# Shaping a nanobody to an SCP2 domain

The surface this nanobody covers is a patch of beta strands and adjoining loops on an SCP2 domain-containing protein from Bacillaceae. The strands mix hydrophobic and charged side chains, while the loops are rich in acidic ones.

Target sequence: MLELLRVLVEEVNTRGHLASLLTNQLTVLLRSEEEEVILKIENGQLILNQNQEERVDVVISGKNPDLNKLVLGEIKLRTASKNNEIDLKSTMRASLLLESLFILAIPKQNQFIAG

Starting nanobody: QVQLQESGGGLVQAGGSLRLSCAASGSTYPIIYMGWYRQAPGKQRELLASINEAGKTNYADSVKDRFTISRDNAKNTVYLQINSLKPEDTAVYYCNSETEDFGGRFERYWGQGTQVTVSS

Backbone model:
């Protein structure tokens, strides 16, 4: 989970392709059976933090394999929550933002062509 | 606002058992999550087990066959039964709780920890 989130943060911050999703502050706790990571939207950028945040806006909980698929954009956040593959505690606005972020952050360019 | 008091730690021989307790008080909002974590010297804090308000439990793979989380809602207390203890289980064990306020924000609270020491 953590290494995939590092890739996601680097892609988004470096390329800027999702800047419109990063206009408001948001603090997200991602929690698996073994690790916790804080993903923050702050000042138009993504920040990873392994320090303990006392206040968070969103909690995403699940097994490491499911959270990895989520971060890779292989499963949709709200669908995974509906199917009980993950537990999501969030407002609707934040959930739609995060679903777009995880789907679009890591490019899936040319996966059928680059073979 | 939430205060957490851990207890039940101590010195134990390898192969022994302990029951850790965490009592929560002072909560203005419903507690929606309680978890047990540990931190050994020089290592990062790790999640071991958790239970939500619906009673759903989760365990780290490294402990799932030896540790059992449970709760007593009447006492606002969560327990961690830790069996077949190994020297590698030596750590400070922390209780965590989470509440949701009216604004939809989540507050996280930590106890001061209880030491578990496993001698060989």

Residues are numbered sequentially along each chain, not by an antibody scheme. All structures and binding outcomes here come from computational prediction rather than measurement. Each variant is built on, and compared with, the best design so far, called the reference.

## 1. F106Y

F106, in the binder's CDR3, lies against target V56, D57, V58, V59 and K89, and shares a backbone hydrogen bond with V56. If you make F106Y, predicted binding goes up. Tyrosine keeps these contacts except V58 and adds a hydrogen bond to the backbone of target S90, which probably anchors the ring. This variant becomes the reference.

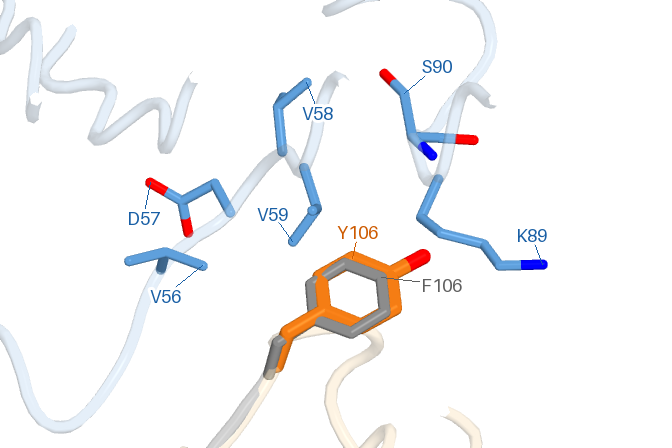
F106Y beside target V56 to V59, K89 and S90, with the old side chain gray, the new one orange and target residues blue. The close-ups each come from a single predicted structure, whose polar contacts are dashed; a bond that most other predictions lack is treated as absent in the text.

## 2. N58K+R105K

Binder N58, in CDR2, rests on target E33, while R105, in CDR3, forms a salt bridge with target D57 and lies against R55. The thing to know about N58K+R105K is that it weakens the modelled interaction. K105 keeps the bridge, but K58 leaves E33 and binder I32 loses target K89. Lost packing may be responsible, though neither substitution can be singled out.

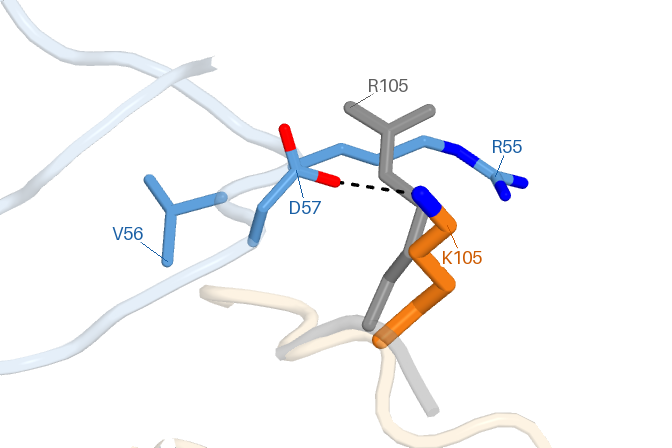
R105K beside target R55, V56 and D57.

## 3. Y33L

Y33, in the binder's CDR1, leans on target R31. The Y33L variant loses a great deal of predicted affinity. The binder can no longer be placed reliably, so there are no new contacts to interpret. In these surroundings, leucine may be a poor replacement for a flat ring against arginine.

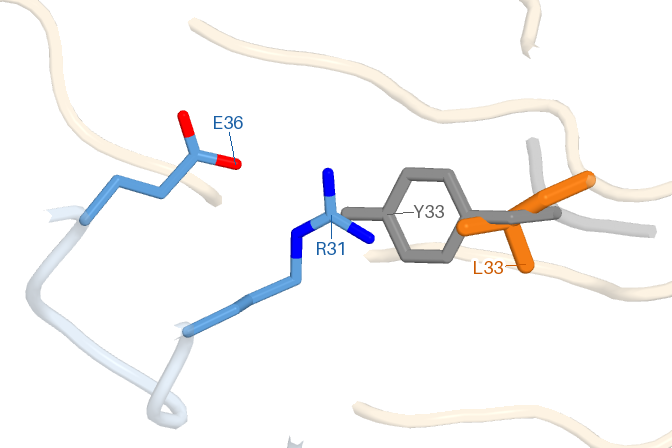
Y33L near target R31 and E36.

## 4. E98T+R108K

In CDR3, binder E98 forms a salt bridge with target R31. Binder R108 forms another with target E36 and lies along L29 and E54. Under E98T+R108K, predicted binding is impaired. T98 hydrogen-bonds to R31, and K108 keeps its bridge but gives up the packing. Lysine's smaller head may fill this site less well, although both substitutions could contribute.

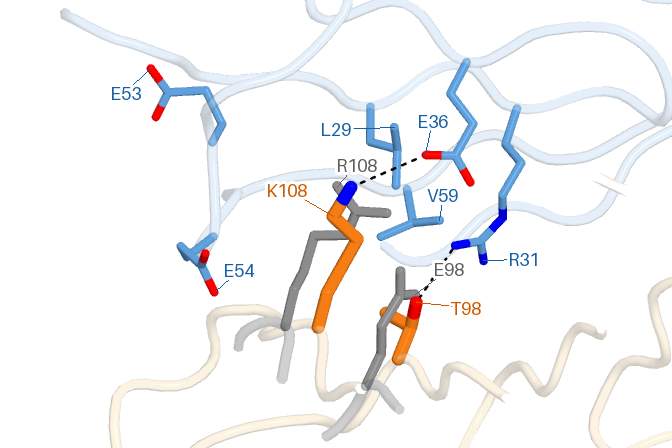
E98T+R108K among target L29, R31, E36 and E54.

## 5. Y33F+Y59T+Y106G

Binder Y33 meets target R31, binder Y59 in CDR2 grazes target E33, and binder Y106 spans target V56, D57, V59 and K89. With Y33F+Y59T+Y106G, the modelled association deteriorates sharply. F33 still meets R31, T59 has no consistent partner, and G106 retains only its backbone bond. Removing the ring at 106 is the likeliest cause, but it is not tested alone.

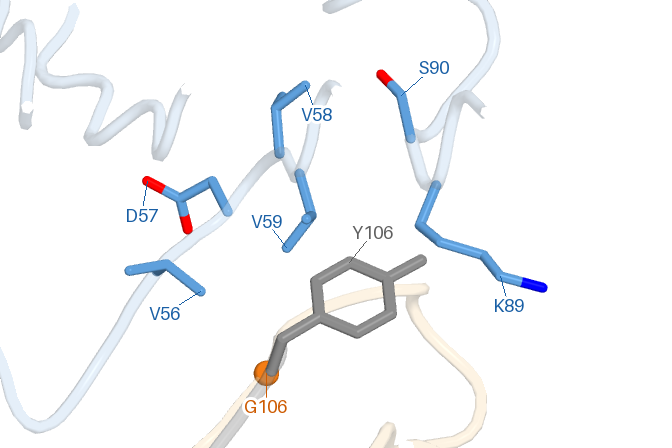
Y106G beside target V56 to V59, K89 and S90.

## 6. Y33V+Y59F+R108K

These substitutions alter the binder's packing against target R31, its glancing contact with E33, and its reach across L29, E36 and E54. If Y33V+Y59F+R108K goes ahead, the reference is expected to remain by far the better binder. No dependable bound arrangement emerges, so contacts cannot explain the loss.

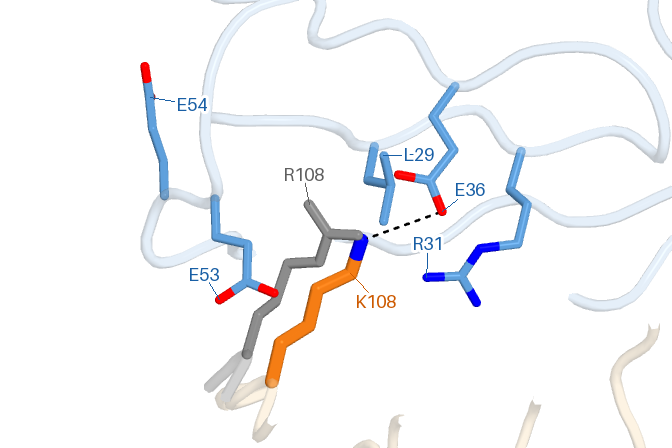
R108K among target L29, R31, E36 and E54.

## 7. Y33R+R108Q

Binder Y33 sits against target R31, and binder R108 pairs with target E36. If you make Y33R+R108Q, predicted binding goes down steeply. The complex is again too uncertain to read. Chemistry suggests two possible costs: R33 brings positive charge toward R31, and neutral Q108 cannot form a salt bridge.

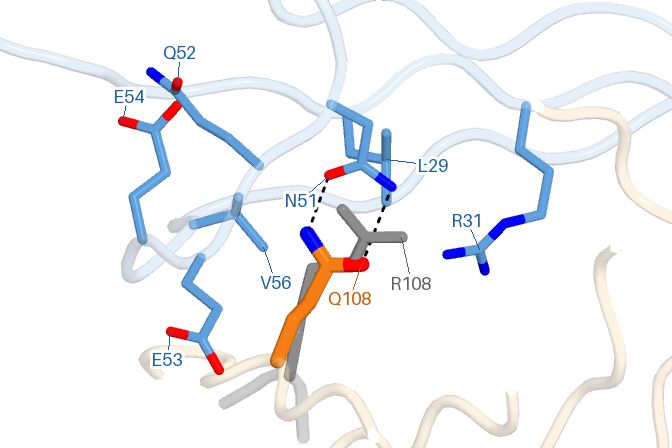
R108Q near target L29, R31, Q52 and E54.

## 8. E98I

Binder E98 pairs with target R31 but also lies near the like-charged target E36. The thing to know about E98I is that it leaves the predicted strength of the interaction about the same. I98 settles against target V59, and binder Y33 picks up target V59, S61 and a hydrogen bond to D87. These gains plausibly offset the lost salt bridge. The reference is unchanged.

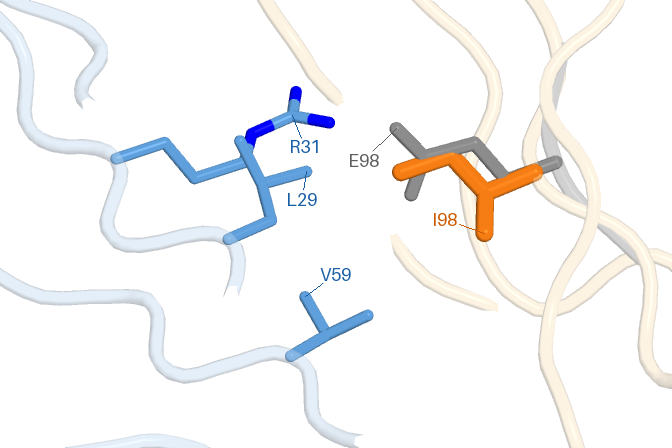
E98I among target L29, R31 and V59.

## 9. Y106M

Binder Y106 covers target V56, D57, V59 and K89 and bonds to the S90 backbone. The Y106M variant loses predicted affinity. Methionine holds V56 and V59 but misses the others, suggesting that a flexible hydrophobic chain cannot stand in for a broad ring with a polar tip.

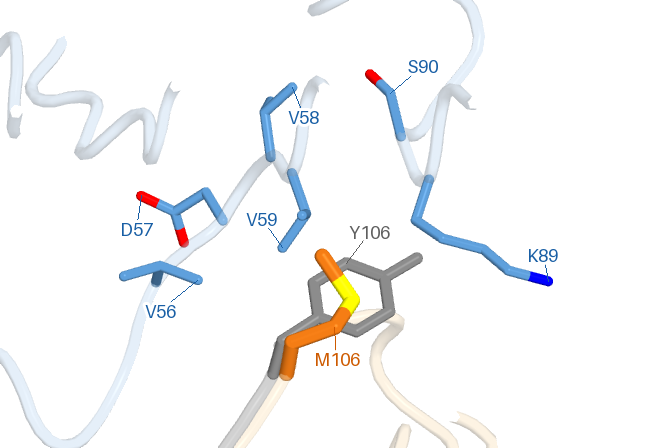
Y106M beside target V56 to V59, K89 and S90.

## 10. R105G

Binder R105 bridges to target D57 while pressing against target R55, another positive charge. Under R105G, predicted binding is improved. Glycine only skims this loop, and binder E107 loses its salt bridge to R55, while framework L47 gains contact with target E33. Relief of repulsion, or extra backbone freedom, may outweigh the lost bridges. R105G is carried forward.

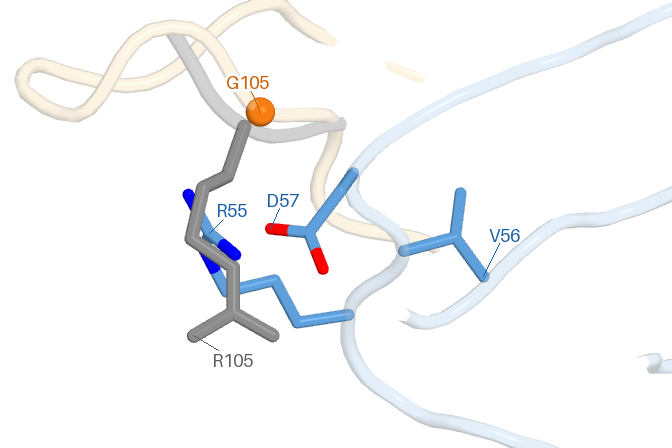
R105G beside target R55, V56 and D57.

## 11. E107N

E107, in the binder's CDR3, now only brushes target E54 and R55. With E107N, the modelled association seems to hold. Asparagine is just as loosely engaged, which probably explains why removing the charge matters little. The reference keeps E107.

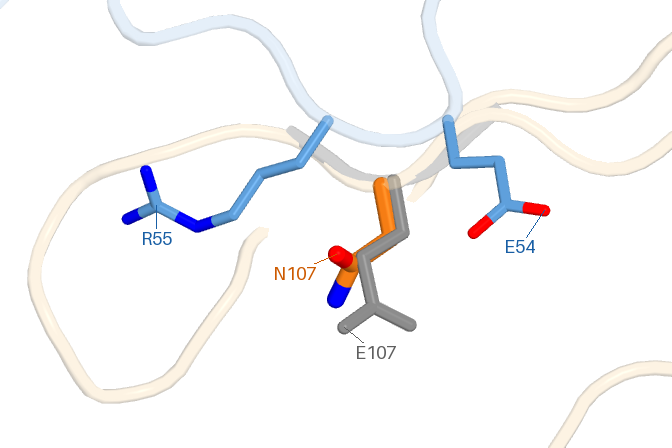
E107N beside target E54 and R55.

## 12. I32V+E98I

Binder I32, in CDR1, touches target K89, and binder E98 still sits near target R31 and E36. If I32V+E98I goes ahead, the reference is predicted to be outperformed, so both substitutions are kept. V32 holds K89, I98 meets target V59, and binder Y33 trades R31 for target V59, S61 and D87. E98I alone is neutral in variant 8, so the gain may come from V32 or from a combined effect, possibly involving G105.

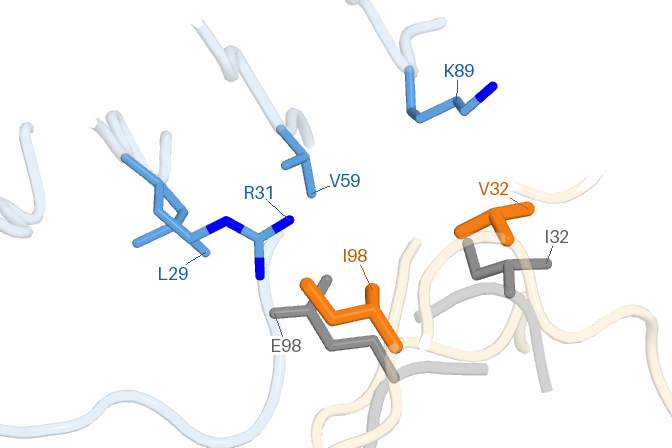
I32V+E98I among target L29, R31, V59 and K89.

## 13. Y33L+M34D+E53D

Binder Y33 now contacts target V59, S61, D87 and K89. Its neighbour M34 has no lasting target contact, and binder E53, in CDR2, forms a salt bridge with K89. If you make Y33L+M34D+E53D, predicted binding goes up, giving a new reference.

L33 lies against target R31, which also gains hydrogen bonds from binder S50 and, through a backbone contact, D34. Binder D53 keeps the K89 bridge despite nearing acidic target D87. The same leucine is very costly in variant 3, so its value appears to depend on its neighbours. Better enclosure of R31 may explain the gain, but no single substitution can claim it.

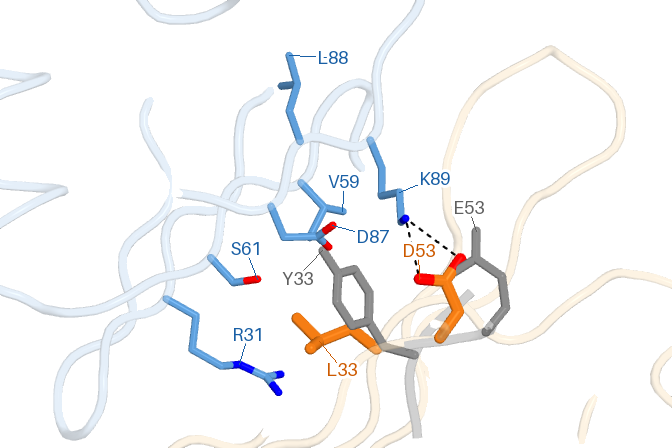
Y33L+E53D among target R31, V59, S61, D87 and K89.

## 14. A54G+N58S+E100R

Binder A54 in CDR2 and E100 in CDR3 have no consistent target partners. Binder N58 rests on target E33 and hydrogen-bonds to K63 and the G62 backbone. The thing to know about A54G+N58S+E100R is that it leaves predicted binding essentially alone. G54 and R100 remain disengaged, and S58 loses both bonds, so the contacts do not explain the tolerance. The reference stands.

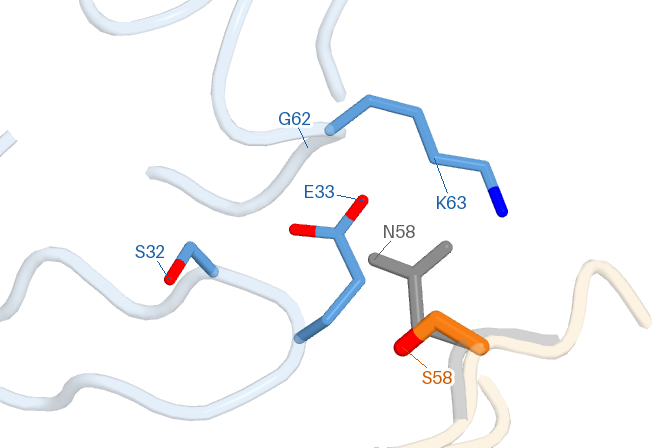
N58S near target S32, E33, G62 and K63.

## 15. N58S

Here binder N58, with its links to target E33, G62 and K63, changes alone. The N58S variant roughly keeps its predicted affinity and is not adopted. Serine just grazes E33, while binder R108 gains a hydrogen bond to the backbone of target E53. That may compensate, or the asparagine's bonds may be worth little more than bonds to water.

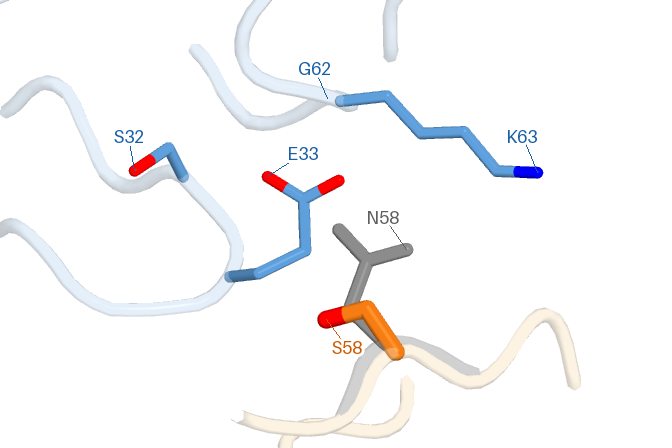
N58S beside target S32, E33, G62 and K63.

## 16. G35S

G35, in the binder's CDR1, lies just within reach of target R31. Under G35S, predicted binding is impaired. Serine hydrogen-bonds to R31, but binder S50 and N96 lose their own bonds to it. Even a small side chain here seems to disturb the network around the arginine.

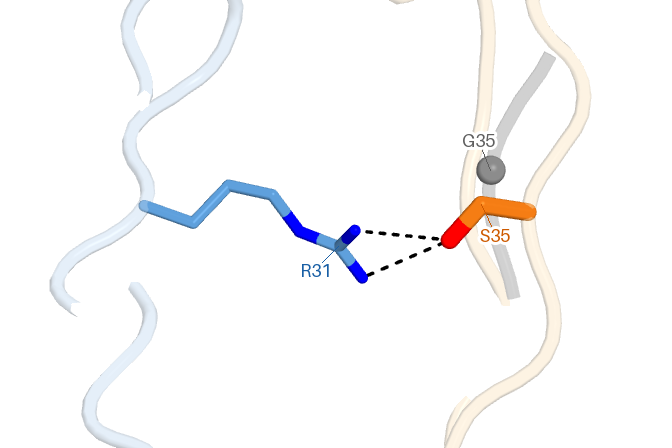
G35S beside target R31.

## What this target wants from a binder

The best design is variant 13, which carries I32V+Y33L+M34D+E53D+E98I+R105G+F106Y. It is predicted to bind far better than the starting nanobody, and its interface is modelled with confidence.

Final sequence: QVQLQESGGGLVQAGGSLRLSCAASGSTYPIVLDGWYRQAPGKQRELLASINDAGKTNYADSVKDRFTISRDNAKNTVYLQINSLKPEDTAVYYCNSITEDFGGGYERYWGQGTQVTVSS

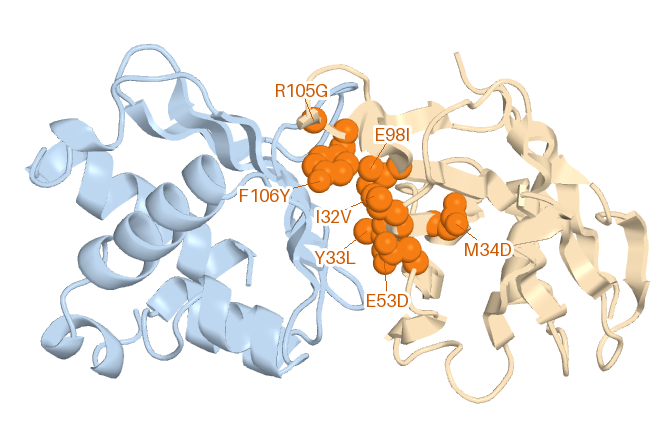
The final complex, with the target pale blue, the binder pale orange and side chains that differ from the start as orange spheres.

In the binder's CDR3, the predictions favor tyrosine at 106, spread across target D57 to V59 and K89 and bonded to the backbones of V56 and S90. They prefer glycine to arginine at 105, beside target R55. Arginine at 108 suits target E36 and L29, although its replacements are only tested alongside other substitutions.

Around target R31, they favor a set of binder residues working together: leucine at 33 for packing, D34, Y37, S50 and N96 for hydrogen bonds, and glycine at 35 to leave room. Nearby, hydrophobic I98 covers target V59, while V32 and acidic D53 engage target K89. The binder tolerates serine at 58 and asparagine at 107.

The predictions argue against removing the ring at 106, adding serine at 35, or putting a nonaromatic residue at 33 without accompanying changes nearby. Across this surface, they favor contacts that fit with their neighbours over simply adding hydrogen bonds or preserving every salt bridge.